Substitutions in a minibinder against a Vulcanisaeta rhodanese-like protein

The target is a rhodanese-like domain-containing protein from Vulcanisaeta.

Target sequence: MLGTSDVEIDHVPENAVVIDLRSRSEYEAWHYPGAVNVDVDELVSTAEAMGRDKVYVLYCSRGLSSRWGALELRRLGFKAFSIDINRLRRSS

Starting binder sequence: MSERELIEEGYRQFARIWLKKQSKGEPFTDEDYRDWKFFRNALKRAGASEEEIKELFEEVKRQQ

This is the structural model for those sequences.
Amino acid sequence: MLGTSDVEIDHVPENAVVIDLRSRSEYEAWHYPGAVNVDVDELVSTAEAMGRDKVYVLYCSRGLSSRWGALELRRLGFKAFSIDINRLRRSS
Amino acid sequence: MSERELIEEGYRQFARIWLKKQSKGEPFTDEDYRDWKFFRNALKRAGASEEEIKELFEEVKRQQ
């Protein structure tokens, strides 16, 4: 995996903004408690609106959008990580 | 490796998945379209033109 291993995190830090990049129907079927459903097209604008003082934790289904999305947010000055959705489902 | 080059590698990974599904006749899913939207927008923000994005995809296709 090129260039994304340092964005991966194995737990949700306290007070993190958790972002679910999946479809609305996937989100409504189940989501990590408190996660905000955000379309990938709106990821950057959402983070800009919420601020750079937050820590963002992203997840999706297979990890492509969430890993590269976290990298992109970091390059824009945000604190961001990606988490494997399967770690979150176990914590239900 | 530059920011743009890292995003390009992510797009190539996406393209390989897409082309493999296409070659097998597998249906594209919401996740496939979501990843497509994500990488195209990320490449544009990193300064890639539509022509450059198209060429990246075609390069992967030629390697199949």
């Amino acid at each position: 995996m090129l260039g994304t291993s340092d964005v991966e995190i194995d737990h949700v830090p306290e007070n993190a903004v958790v972002i679910d990049l999946r479809s609305r129907s996937e989100y409504e079927a189940w989501h990590y408690p408190g996660a905000v459903n955000v379309d990938v097209d709106e990821l950057v604008s959402t983070a800009e609106a919420m601020g750079r003082d937050k820590v963002y934790v992203l997840y999706c289904s297979r990890g492509l959008s969430s890993r590269w999305g976290a990298l992109e947010l970091r390059r824009l000055g945000f604190k961001a990580f990606s988490i494997d959705i399967n770690r979150l489902r176990r914590s239900s | 490796m530059s920011e743009r080059e890292l995003i390009e590698e992510g797009y190539r990974q996406f393209a390989r998945i897409w082309l493999k599904k296409q070659s097998k006749g597998e249906p594209f899913t919401d996740e496939d379209y979501r990843d497509w939207k994500f990488f195209r927008n990320a490449l544009k923000r990193a300064g890639a033109s539509e022509e450059e994005i198209k060429e990246l995809f075609e390069e992967v296709k030629r390697q199949q």

All structures and outcomes described here come from computation, with nothing measured in the lab.

1. The first design combines D35→P and F38→Y in the binder's helix 2. D35 forms a salt bridge with target R62, hydrogen-bonds to S65 and touches L64, while F38 rests on target V40, W68 and G69. Predicted binding is greatly reduced from the start, and no reliable complex emerges. Proline probably disrupts the helix as well as removing the charge, though its effect cannot be separated from tyrosine's.

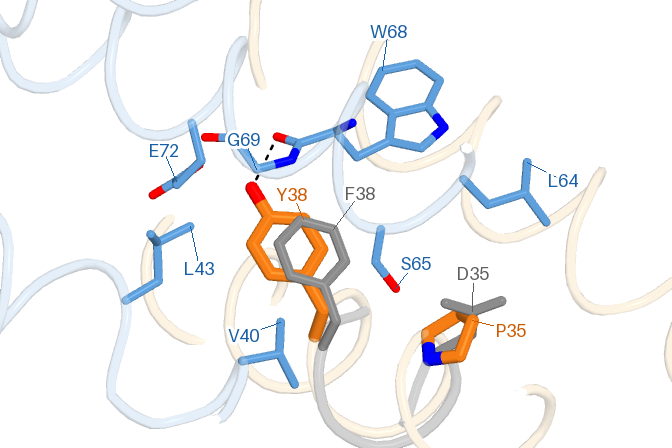
D35→P and F38→Y, with old side chains gray, new ones orange and target residues, including V40, L64, S65 and W68, blue. In every panel, a dashed line is a polar contact in that particular model; the text follows the consensus of the predictions, so the two can differ.

2. D32→Y replaces another helix 2 aspartate that pairs with target R62. The design comes out far behind the start in the prediction, with no dependable bound position. Tyrosine cannot form that salt bridge, which is the likely cause.

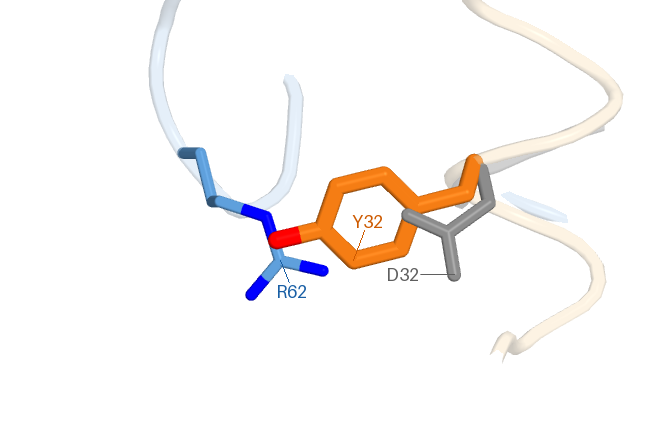
D32→Y beside target R62.

3. S2→D changes a loop residue at the binder's N-terminal end that only grazes target R75. Predicted binding is essentially unchanged, so serine stays. The aspartate finds no lasting partner on the target.

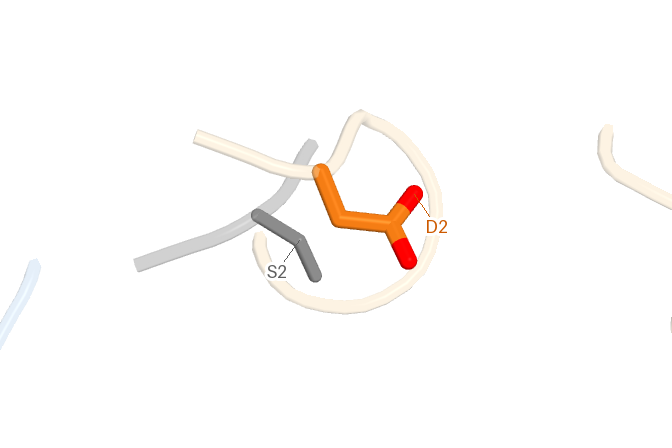
S2→D, with no target residue close enough to show.

4. F38→K puts a lysine where the binder's ring lies against target V40, W68 and G69. Predicted affinity decreases sharply, and the binder cannot be placed with confidence. This largely nonpolar patch probably needs a hydrophobic partner and makes a charge costly to bury.

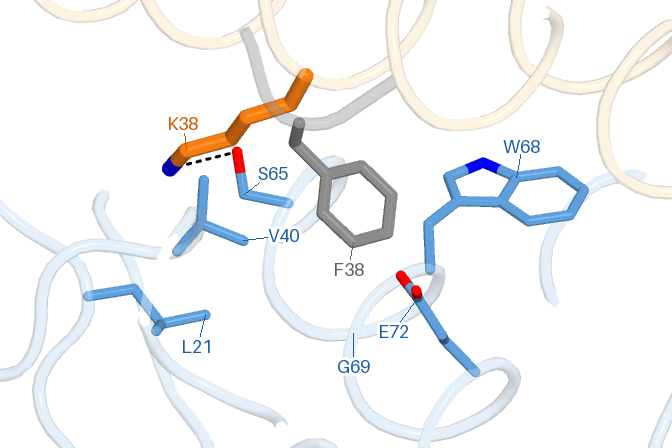
F38→K among target V40, S65, W68, G69 and E72.

5. E3→D and Q13→E are both in helix 1, where E3 touches target R75 and Q13 brushes target L2, L64 and W68. Predicted binding is improved, and both substitutions carry forward. D3 adds a salt bridge to R75, while E13 pairs with target R67, hydrogen-bonds to W68 and lies against L64. Binder M1 gains a backbone hydrogen bond to R75 and binder F14 reaches L64, although binder I17 leaves target R62. Better pairing of acids with arginines plausibly explains the gain, but neither substitution is tested alone.

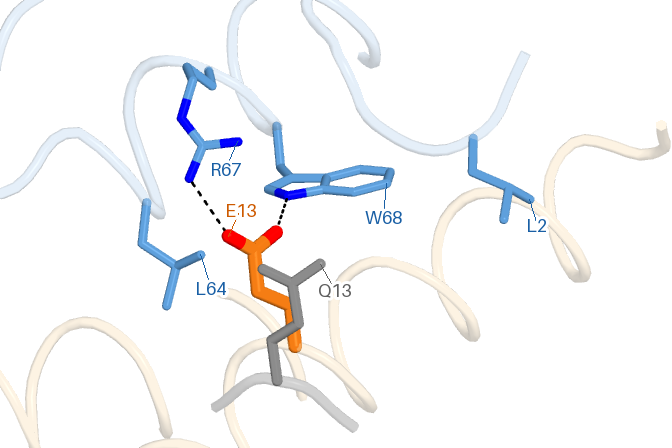
Q13→E with target L2, L64, R67 and W68.

6. F39→W enlarges a helix 2 ring that contacts target L64 and W68. Against design 5, the best design so far, predicted affinity decreases steeply. There is no trustworthy structure to inspect, but tryptophan may be too large for the space.

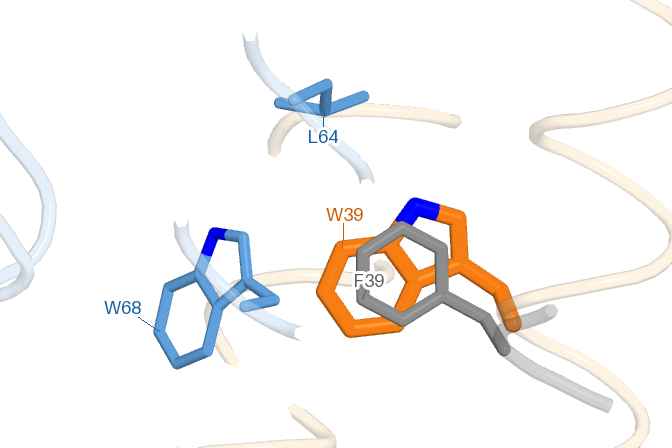
F39→W next to target L64 and W68.

7. E9→M and R34→H alter both helices. E9 touches target W68, while R34 lies along target R22 and V40 and forms a salt bridge with E26. The pair comes out behind in the prediction. M9 contacts target L2 and W68, but H34 only skims target L21, S23 and V40. Histidine, shorter and mostly neutral, probably gives up more than methionine adds.

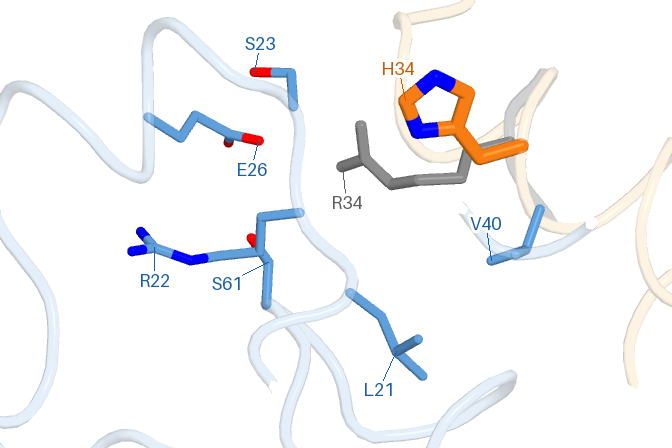
R34→H near target L21, R22, S23, E26 and V40.

8. D32→S puts a small polar residue in place of the aspartate paired with target R62. Predicted binding is strongly reduced. S32 hardly reaches R62, binder E31 ends up near the like-charged target E26, and binder M1 loses its hydrogen bond to target R75. Since serine and tyrosine both fare badly here, lost charge is a better explanation than size.

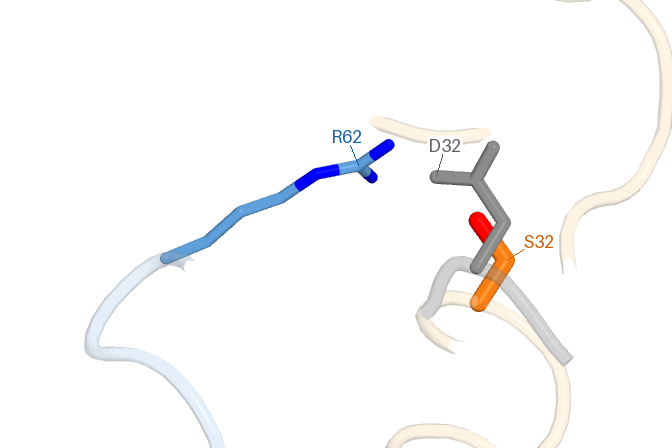
D32→S beside target R62.

9. L6→F and G10→M add bulk to helix 1, where L6 sits against target L71 and R75 and G10 just meets target W68. The prediction puts this design far behind, without a convincing bound arrangement. Crowding is a reasonable guess, and either substitution could cause it.

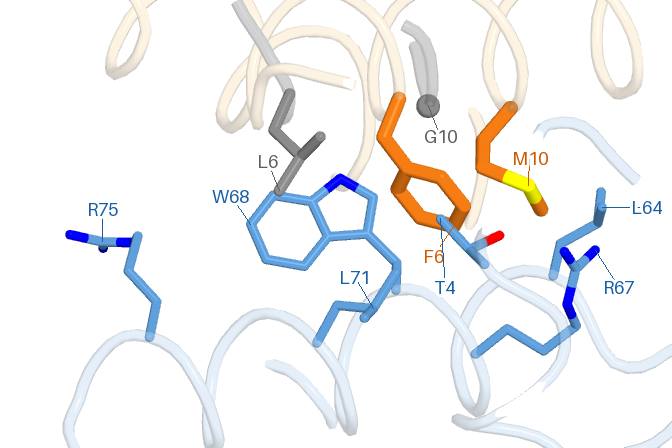
L6→F and G10→M facing target R67, W68, L71 and R75.

10. K37→W replaces a helix 2 lysine that forms salt bridges with target D39 and D41. Predicted affinity decreases. W37 touches and hydrogen-bonds to D41, but the salt bridges disappear, as do the hydrogen bonds from binder N41 to target D41 and binder M1 to target R75. A neutral ring seems to suit this acidic loop less well than lysine.

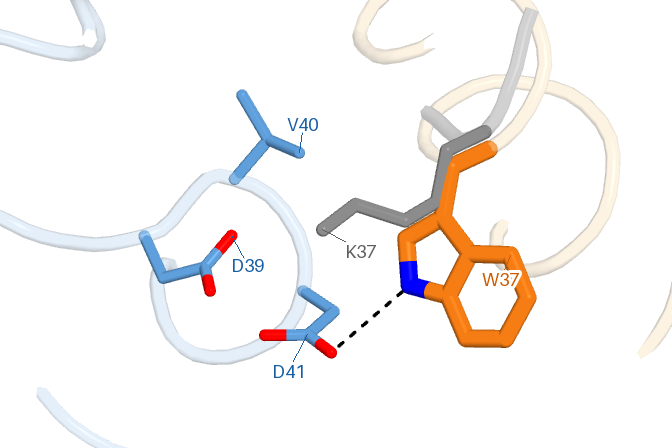
K37→W by target D39, V40 and D41.

11. E31→M and K37→A remove charges from helix 2. E31 hydrogen-bonds to the backbone of target S61 and R62 and pairs with the R62 side chain, while K37 pairs with target D39 and D41. Predicted binding is reduced. M31 keeps only the packing against S61 and R62, and A37 makes no consistent contact. Binder R34 also trades its salt bridge with target E26 for contact with S23. Lost polar interactions at either site could account for the drop.

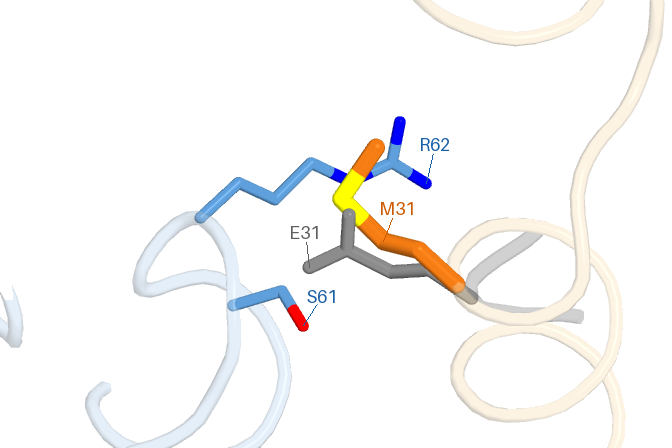
E31→M against target S61 and R62.

12. I7→F changes a helix 1 residue that has no stable contact with the target. It comes out ahead in the prediction and joins D3 and E13 in the best design so far. F7 lies against target W68 and E72, so the longer aromatic side chain appears to cover surface that isoleucine cannot reach.

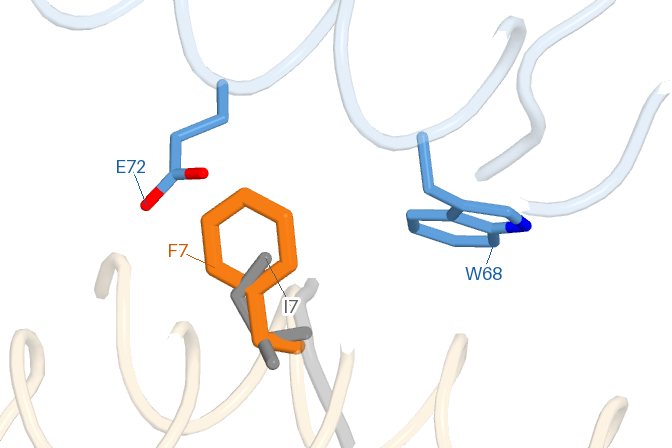
I7→F with target W68 and E72.

13. E13→Y is paired with K37→E. Binder E13 engages target L64, R67 and W68, while K37 touches target V40 and pairs with D39 and D41. A large decrease in predicted affinity follows. Y13 retains only L64, and E37 loses contact, presumably repelled by the aspartates. Among other shifts, binder D35 loses its hydrogen bond to target S65. Both substitutions remove salt bridges, so both may contribute.

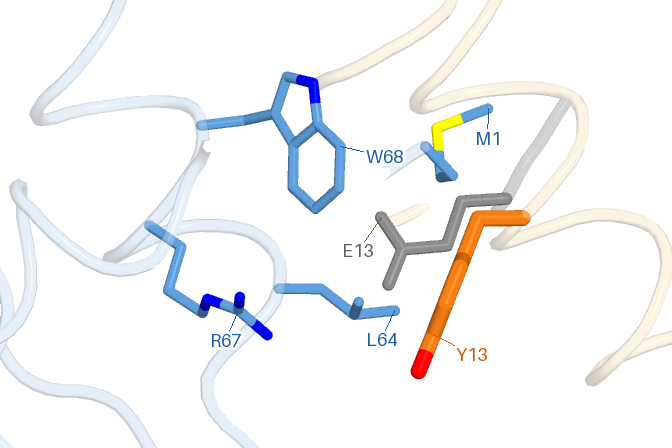
E13→Y near target M1, L64, R67 and W68.

14. F7→H and G10→V sit a turn apart on helix 1. F7 covers target W68 and E72, and G10 lightly touches W68. Predicted binding is greatly reduced. Both new residues contact W68, and H7 hydrogen-bonds to it, but the binder shifts. Its L6 loses contact with W68, its E13 and M1 lose hydrogen bonds, and its D3 approaches the like-charged target E72. Together with design 9, this suggests little room at position 10, though neither design isolates it.

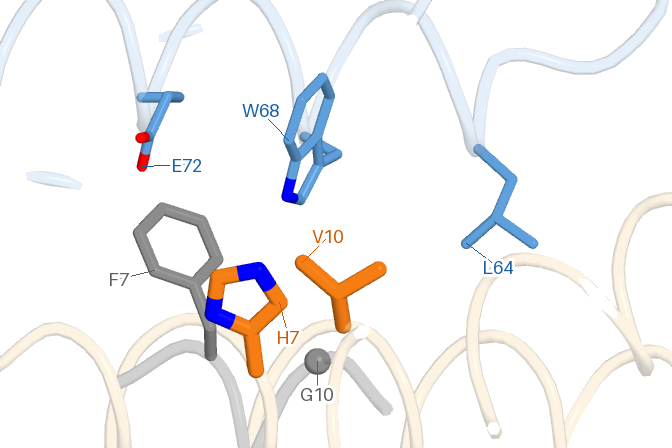
F7→H and G10→V around target L64, W68 and E72.

15. N41→V replaces a helix 2 asparagine that hydrogen-bonds to target D41. Predicted affinity increases, and valine is kept. V41 rests against D41 and binder R45 gains contact with target V44, while binder K37 loses its salt bridge to target D39. Better local packing may outweigh the polar losses, although the contacts alone do not settle this.

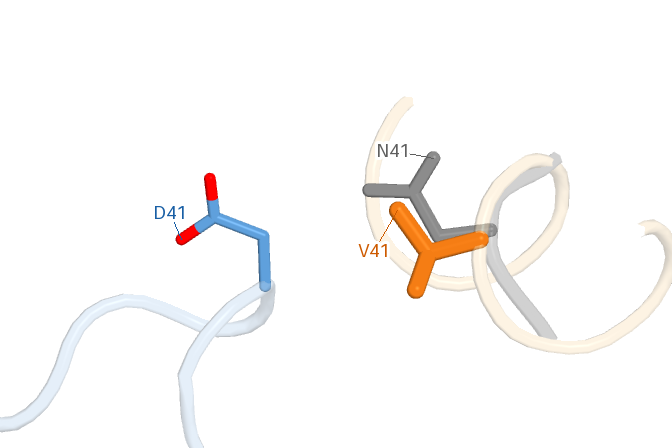
N41→V beside target D41.

16. T29→D adds a charge at a binder loop position with no regular target contact. Predicted binding stays about level with design 15, so threonine remains. D29 does not engage the target either, which probably explains the lack of effect.

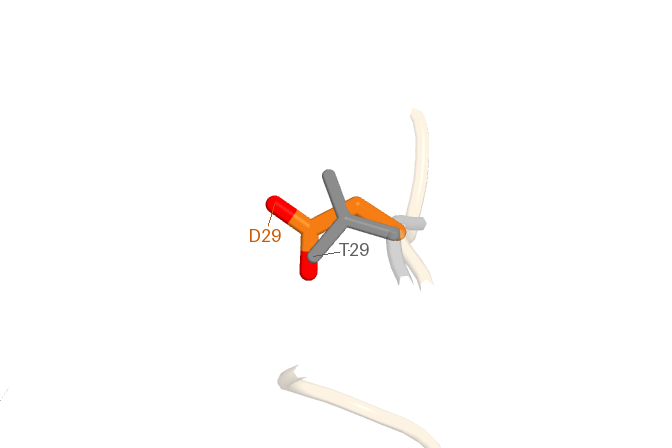
T29→D, with no target residue near enough to appear.

The best design overall is design 15, which carries E3→D, I7→F, Q13→E and N41→V. It comes out far ahead of the start in the prediction, with a confidently modelled interface.

Final binder sequence: MSDRELFEEGYREFARIWLKKQSKGEPFTDEDYRDWKFFRVALKRAGASEEEIKELFEEVKRQQ

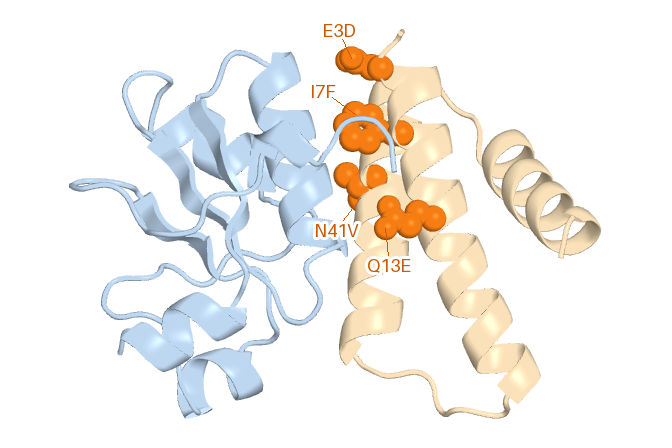
The final complex, with the target pale blue, the binder pale orange and side chains that differ from the start as orange spheres.

The predictions favor a binder that covers target V40, L64 and W68 with aromatic rings and surrounds them with complementary charges. Phenylalanine suits binder positions 7, 38 and 39, and valine is preferred to asparagine at 41. Acids belong opposite the target's arginines: binder D32 and D35 at R62, E13 at R67 and D3 at R75, with the clearest evidence for D32. Binder E31 against the backbone of target S61 and R62 and binder R34 against target E26 also look worth keeping, though neither is tested alone. Lysine fares best among the residues tried at 37, even though it makes only packing contacts in the final model.

The predictions disfavor removing the charge at binder position 32, placing lysine at 38 or enlarging 39 to tryptophan. Less certainly, they also argue against proline at 35 and added bulk at 10.